# Designing a minibinder against an Anaerovibrio cation transporter

The target is a cation transporter from Anaerovibrio, or possibly one domain of it.

Target sequence: MKKNIKLDGLDCAVCAGKMEDGISKLEGVKSCKISYMSQRMIIDVEDGSYDTVMKSAKKIIHDLEPDVIING

Starting minibinder sequence: SSFADQAKKLLDEAKNDKNLEWIVDYVEDFYKNVKKFVAAGGKGGGGSGSGKITKELVEKQIAETKKLIEEEKKSS

The predicted pose of the binder on its target:
């Protein structure tokens, strides 16, 4: 299952790379791309894992940049 | 060709393929920011505090956007 999720307020390209790396390592994530210039995350998740993955992904994002608004 | 021309080509490609409809917003937002970078003279502001968006970042993200489009065309 692939999703295009807007990440409003990414202010740090290095942090976006760290988010991408951390989320890519989560169990149930087939691939993760975070684009600083697009302010978006493209994530491919194993079927049935989306809710669990997104809970973990949101924590990773907010630990790095707490003011990011995740629209998905 | 310029970064803006390259990003526009990617956006046009995404708009012309039904399999890519779900990522059009990703490519459009990317294109808008490339245009801003080019309009600022390709340096992200110059002087002190410059460098939020660099030429190297734009080149990398064009390549990654192109790769995303190519991969999504294969998974119809």
């Amino acid at each position: 299952m692939k999703k295009n999720i807007k990440l409003d307020g990414l202010d740090c390209a290095v942090c976006a790379g760290k988010m991408e790396d951390g989320i890519s390592k989560l169990e149930g994530v087939k691939s993760c791309k975070i684009s600083y210039m697009s302010q978006r995350m493209i994530i491919d998740v194993e079927d049935g894992s989306y809710d669990t993955v997104m809970k973990s992904a949101k924590k990773i994002i907010h630990d790095l940049e707490p003011d990011v608004i995740i629209n998905g | 060709s310029s970064f803006a021309d390259q990003a526009k080509k990617l956006l046009d490609e995404a708009k012309n393929d039904k399999n890519l409809e779900w990522i059009v917003d990703y490519v459009e937002d990317f294109y808008k920011n490339v245009k801003k970078f080019v309009a600022a003279g390709g340096k992200g502001g110059g002087g002190s505090g410059s460098g939020k968006i660099t030429k190297e970042l734009v080149e990398k993200q064009i390549a990654e956007t192109k790769k995303l489009i190519e991969e999504e065309k294969k998974s119809s």

Every structure and every effect on binding described here is predicted by computation rather than measured.

## Helix 3 and the adjoining loop

What does Q61E do in the binder's helix 3, where Gln61 rests against the target's Met37 and hydrogen-bonds to its backbone?

Result: The mutant outperforms the starting design in silico and becomes the running best. Glu61 lies against the target's Ser35 and Met37, hydrogen-bonding to Ser35 and the backbone of Tyr36 and Met37. The binder's Gly51 also gains a backbone hydrogen bond to Tyr36. A carboxylate is a strong acceptor, which probably suits this cluster of hydroxyl and backbone groups.

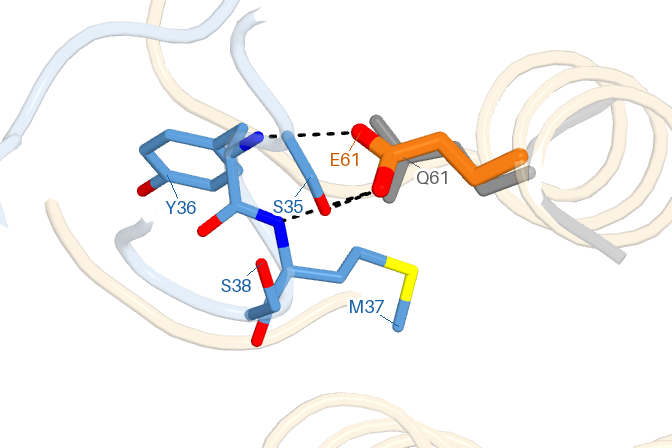
Q61E, with the old side chain in gray, the new one in orange, and the target's Ser35, Tyr36, Met37 and Ser38 in blue. Throughout, dashed lines are the polar contacts of just the one model drawn; the discussion ignores those that don't recur across predictions.

What if E61K reverses the charge of Glu61, with its hydrogen bonds to the target's Ser35, Tyr36 and Met37?

Result: This mutant scores far below the running best. Lys61 forms a salt bridge with the target's Glu20 and a hydrogen bond to the Ile34 backbone, while the glutamate's contacts and the bond from the binder's Gly51 disappear. Lysine's charged end can only donate hydrogen bonds, so it likely cannot serve the same site.

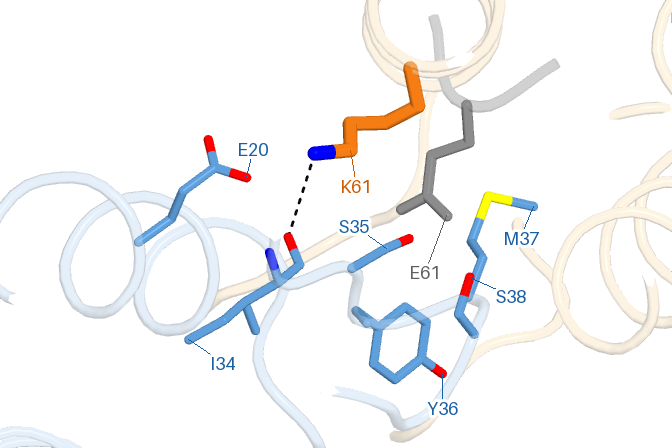
E61K with the target's Glu20, Ile34, Ser35, Tyr36, Met37 and Ser38.

How does T54S fare in the binder's loop, where Thr54 has no lasting contact with the target?

Result: The ranking is essentially unchanged, and Thr54 stays. Ser54 makes no lasting contact either. The binder's Gly51 loses its bond to the target's Tyr36, which suggests that this bond matters little by itself.

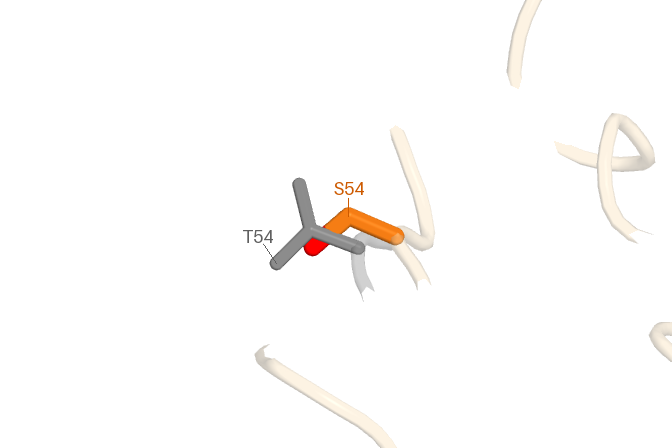
T54S, with no target residue near enough to be drawn.

## The two interface helices

What follows from I23W in the binder's helix 2, where Ile23 only grazes the target's Asn4 and Ile42?

Result: The mutant is predicted to bind much more weakly. Trp23 gains no further contact, and two others vanish: the binder's Trp22 leaves the target's Lys3, and the binder's Leu68 leaves Ile42. The bulky ring may disturb how the binder's helices fit together.

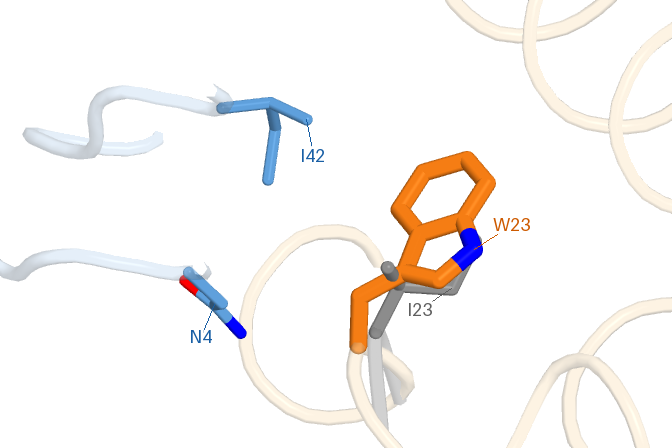
I23W beside the target's Asn4 and Ile42.

The binder's Trp22, in helix 2, covers the target's Lys2, Lys3, Asn4 and Ile42 and makes a backbone hydrogen bond to Asn4. What happens with W22F?

Result: It scores about level with the running best, which keeps Trp22. Phe22 preserves all those contacts, although the binder's Leu68 comes off Ile42. A smaller aromatic ring appears sufficient for this strand surface.

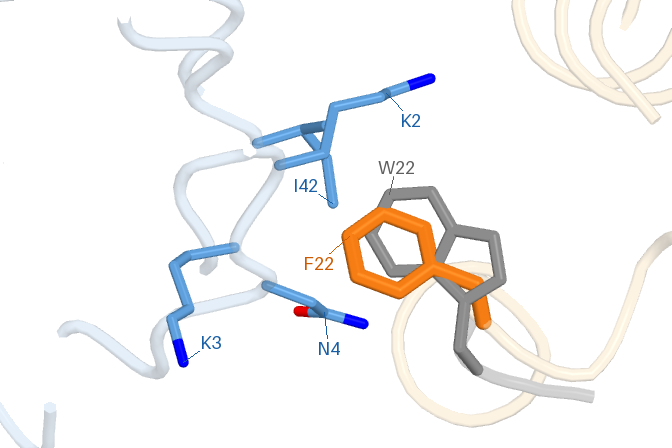
W22F with the target's Lys2, Lys3, Asn4 and Ile42.

Does T65M make a difference in the binder's helix 3, where Thr65 has no stable target partner?

Result: There is no clear change in rank, and the replacement is not kept. Met65 is longer but likewise finds no partner. The binder's Tyr26 stops resting on the target's Arg40, at no evident cost.

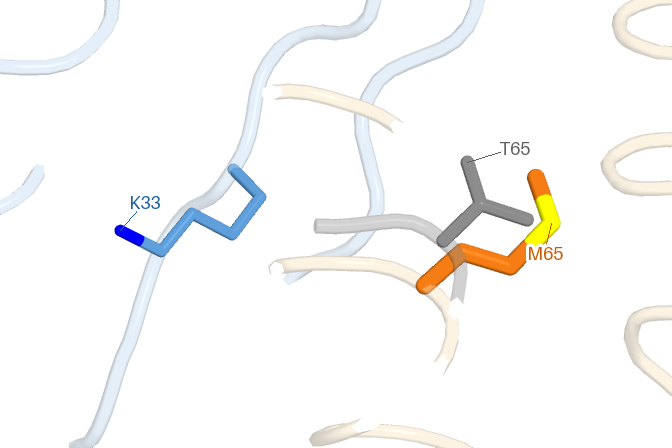
T65M near the target's Lys33.

How does D25M affect the binder's helix 2, where Asp25 lightly brushes the target's Asn4 and Arg40?

Result: The mutant ranks lower. Met25 makes a backbone hydrogen bond to Arg40 and the binder's Leu57 meets the target's Ala13, but the binder's Trp22 no longer nestles against Asn4. Removing a negative charge near the positive Arg40 may contribute to the drop.

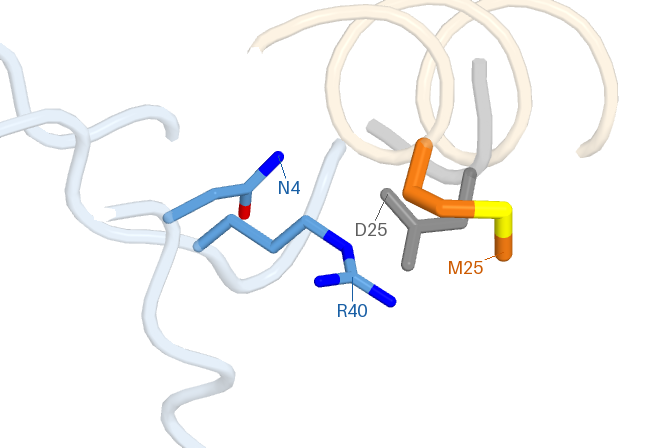
D25M with the target's Asn4 and Arg40.

What happens when E61Y puts an aromatic ring in place of the helix 3 glutamate bonded to the target's Ser35, Tyr36 and Met37?

Result: It underperforms the running best in silico. Tyr61 lies against those same residues but hydrogen-bonds only to the Tyr36 backbone, and the bond from the binder's Gly51 is lost. Surface contact seems a poor substitute for the carboxylate's hydrogen bonds.

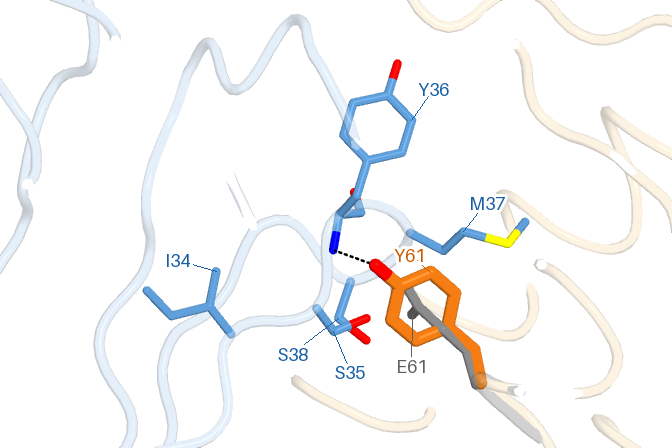
E61Y alongside the target's Ile34 through Ser38.

The binder's Val34, in helix 2, just reaches the target's Met37. What does enlarging it with V34W do?

Result: The mutant is predicted to bind more weakly. Trp34 sits more fully against Met37 and no contact is lost, so the contacts do not explain the outcome.

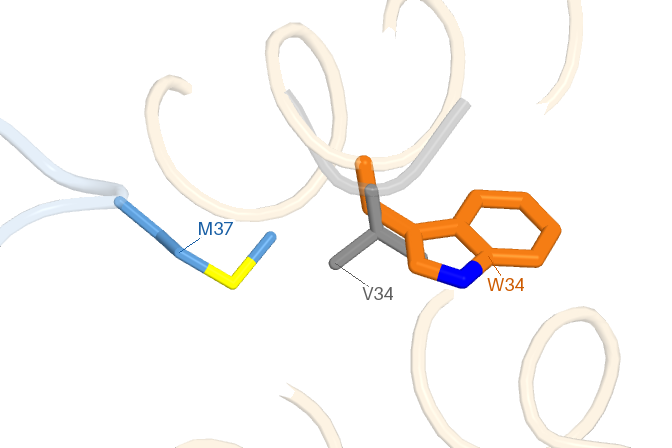
V34W next to the target's Met37.

## Around the target's Ser35 to Arg40 stretch

What comes of G51N in the binder's loop, where Gly51 makes a backbone hydrogen bond to the target's Tyr36?

Result: The mutant roughly ties with the running best, so Gly51 remains. Asn51 keeps that bond, and also touches the target's Asp11 and hydrogen-bonds to its backbone. Such polar contacts on a glycine-rich loop may offer little over contacts with water.

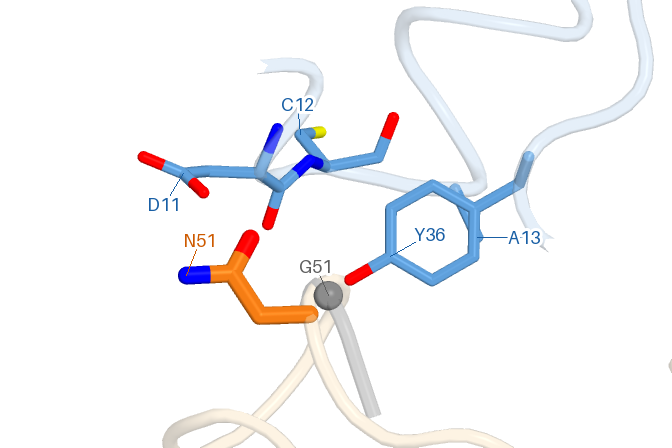
G51N with the target's Asp11, Cys12, Ala13 and Tyr36.

The binder's Tyr26, in helix 2, spreads across the target's Ser35, Ser38, Arg40 and Ile42. How does Y26N compare?

Result: It scores below the running best. Asn26 hydrogen-bonds to the target's Asn4 and Arg40, but of the ring's partners it keeps only Arg40. The binder's Asp29 also loses touch with Ser38. The new bonds apparently cannot make up for the broad coverage of an aromatic ring.

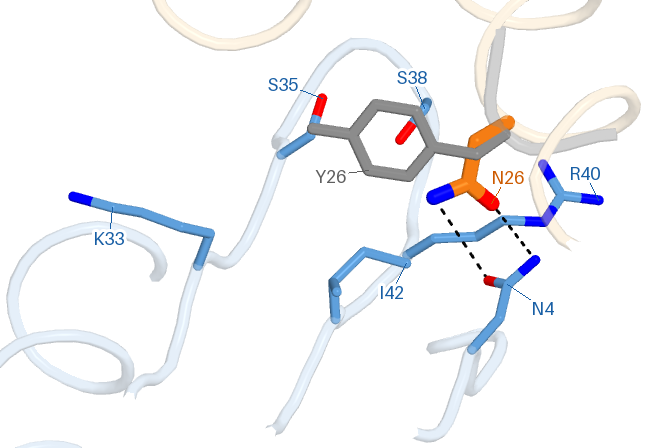
Y26N among the target's Asn4, Lys33, Ser35, Ser38, Arg40 and Ile42.

What if E61N offers a shorter, neutral side chain to Glu61's target partners, Ser35, Tyr36 and Met37?

Result: This mutant ranks lower. Asn61 still bonds to Ser35 and touches Met37, but the bonds to the target's backbone are gone. Taken with glutamine, lysine and tyrosine, this suggests that the site favors glutamate's combination of reach and negative charge.

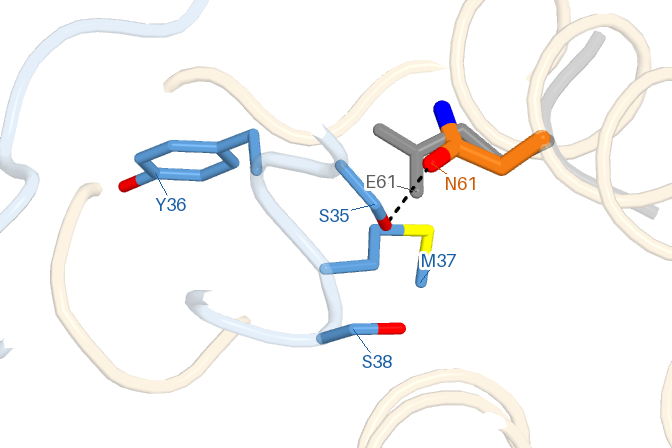
E61N with the target's Ser35, Tyr36, Met37 and Ser38.

## The binder's loop and its flanking helices

The binder's Glu64, in helix 3, leans on the target's Lys33 and forms a salt bridge with it, while lying near the like-charged Glu20. What does E64Q change?

Result: Predicted binding is about the same, and Glu64 is retained. Gln64 hydrogen-bonds to the backbone of the target's Ile34, and the binder's Glu71 takes over the salt bridge to Lys33. That handover, with less repulsion from Glu20, may offset the lost pairing.

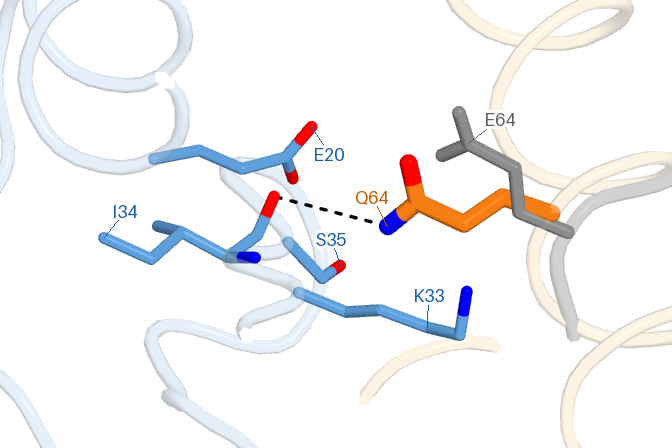
E64Q with the target's Glu20, Lys33, Ile34 and Ser35.

How does I53P fare in the binder's loop, where Ile53 rests on the target's Met37?

Result: It ranks on a par with the running best and is not carried forward. Pro53 touches both Met37 and the neighboring Tyr36. Either nonpolar side chain seems adequate here.

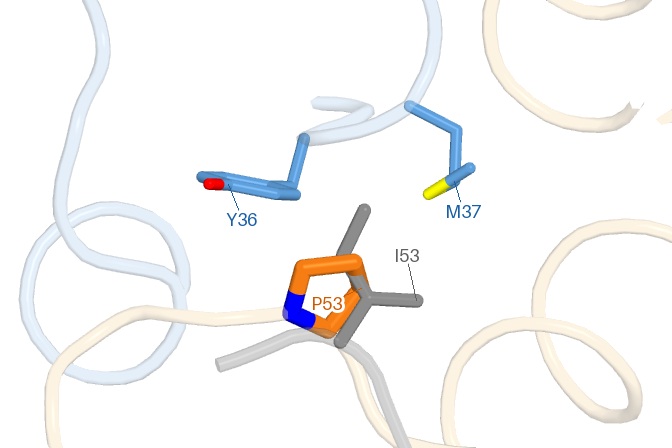
I53P beside the target's Tyr36 and Met37.

What happens when E64W swaps the helix 3 glutamate paired with the target's Lys33 for a large aromatic residue?

Result: The mutant underperforms in silico. Trp64 lies against the target's Lys33 and Ile42, but the salt bridge is gone and, unlike in E64Q, no other binder residue takes it over. Leaving Lys33 unpaired is a plausible cause, though the added bulk could also matter.

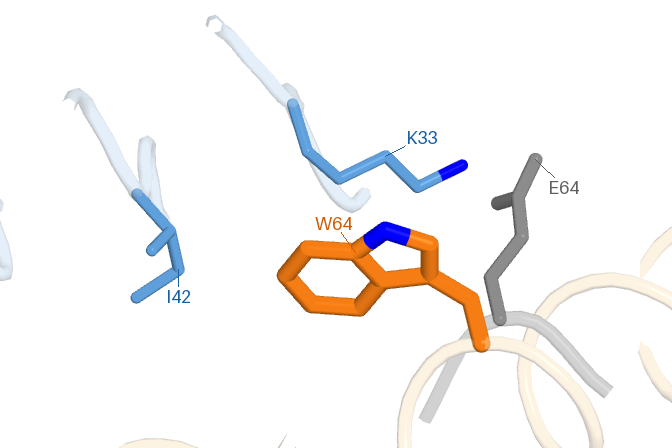
E64W with the target's Lys33 and Ile42.

What does G49L do in the binder's loop, where Gly49 makes no sustained contact with the target?

Result: The mutant is predicted to bind more tightly and becomes the running best, carrying both Q61E and G49L. Leu49 settles against the target's Tyr36 and Gln39. The binder's Gly51 gives up its bond to Tyr36, while its Lys52 now touches that tyrosine and engages the target's Asp11 through a salt bridge and a hydrogen bond to the backbone. The gain probably reflects both leucine's nonpolar surface and a repositioned loop.

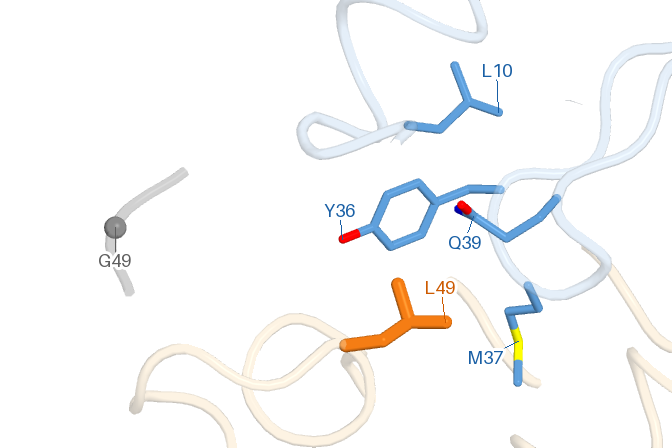
G49L, with the old binder laid onto the new pose, near the target's Leu10, Tyr36, Met37 and Gln39.

What follows when I23S puts a small polar residue in the binder's helix 2, where Ile23 skims the target's Asn4 and Ile42?

Result: The mutant ranks far lower than the new running best. Ser23 brushes only Asn4. The binder's Trp22 no longer lies against the target's Lys3 and Asn4, and the binder's Leu68 leaves Ile42. Since tryptophan causes similar losses, isoleucine likely has the size and hydrophobicity to hold these helices in position.

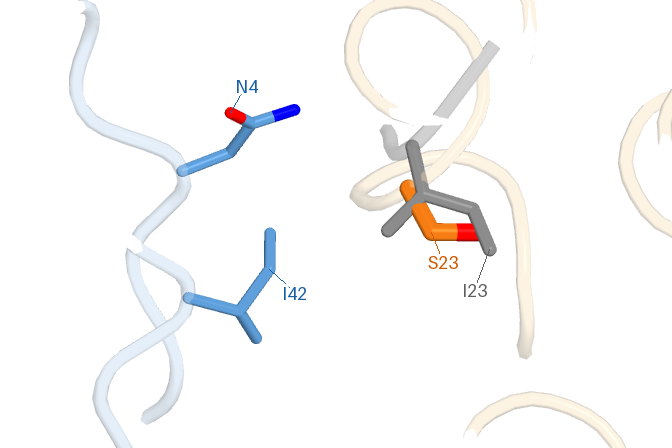
I23S beside the target's Asn4 and Ile42.

## The whole interface

The best design overall carries Q61E and G49L. It scores far above the starting design, and its interface is predicted with confidence.

Final sequence: SSFADQAKKLLDEAKNDKNLEWIVDYVEDFYKNVKKFVAAGGKGGGGSLSGKITKELVEKEIAETKKLIEEEKKSS

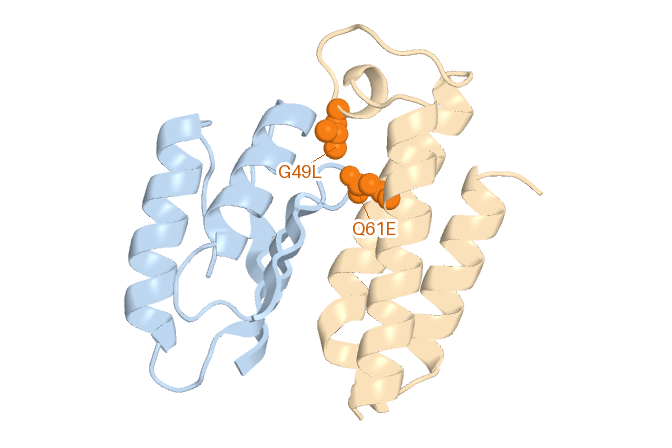
The final complex, with the target in pale blue, the binder in pale orange, and the side chains that differ from the start as orange spheres.

What does this target want from a binder?

The predictions favor a binder that surrounds the target's Ser35, Tyr36 and Met37. Glutamate at binder position 61 supplies the hydrogen bonds, ranking above glutamine, asparagine, tyrosine and especially lysine. The binder's nonpolar Phe30, Val34, Ile53, Leu57 and Val58 gather around Met37. In the binder's loop, leucine is favored over glycine at position 49, where it covers the target's Tyr36 and Gln39 while the binder's Lys52 pairs with the target's Asp11.

Over the target's strands, the predictions favor aromatic coverage from helix 2: tyrosine at position 26, and tryptophan or phenylalanine at 22. Isoleucine at 23 appears to support this face despite hardly meeting the target. The modelled interface also places acidic binder residues by basic target ones, with Asp25 and Asp29 at Arg40, Glu64 at Lys33 and Glu72 at Lys2, although Asp29 and Glu72 are untested.

The replacements the predictions most disfavor are lysine at binder position 61 and a much larger or a small polar residue at 23. They also argue against tryptophan at 34 or 64, methionine at 25 and asparagine at 26. Added contacts alone do not ensure tighter predicted binding, as G51N, I53P and V34W show.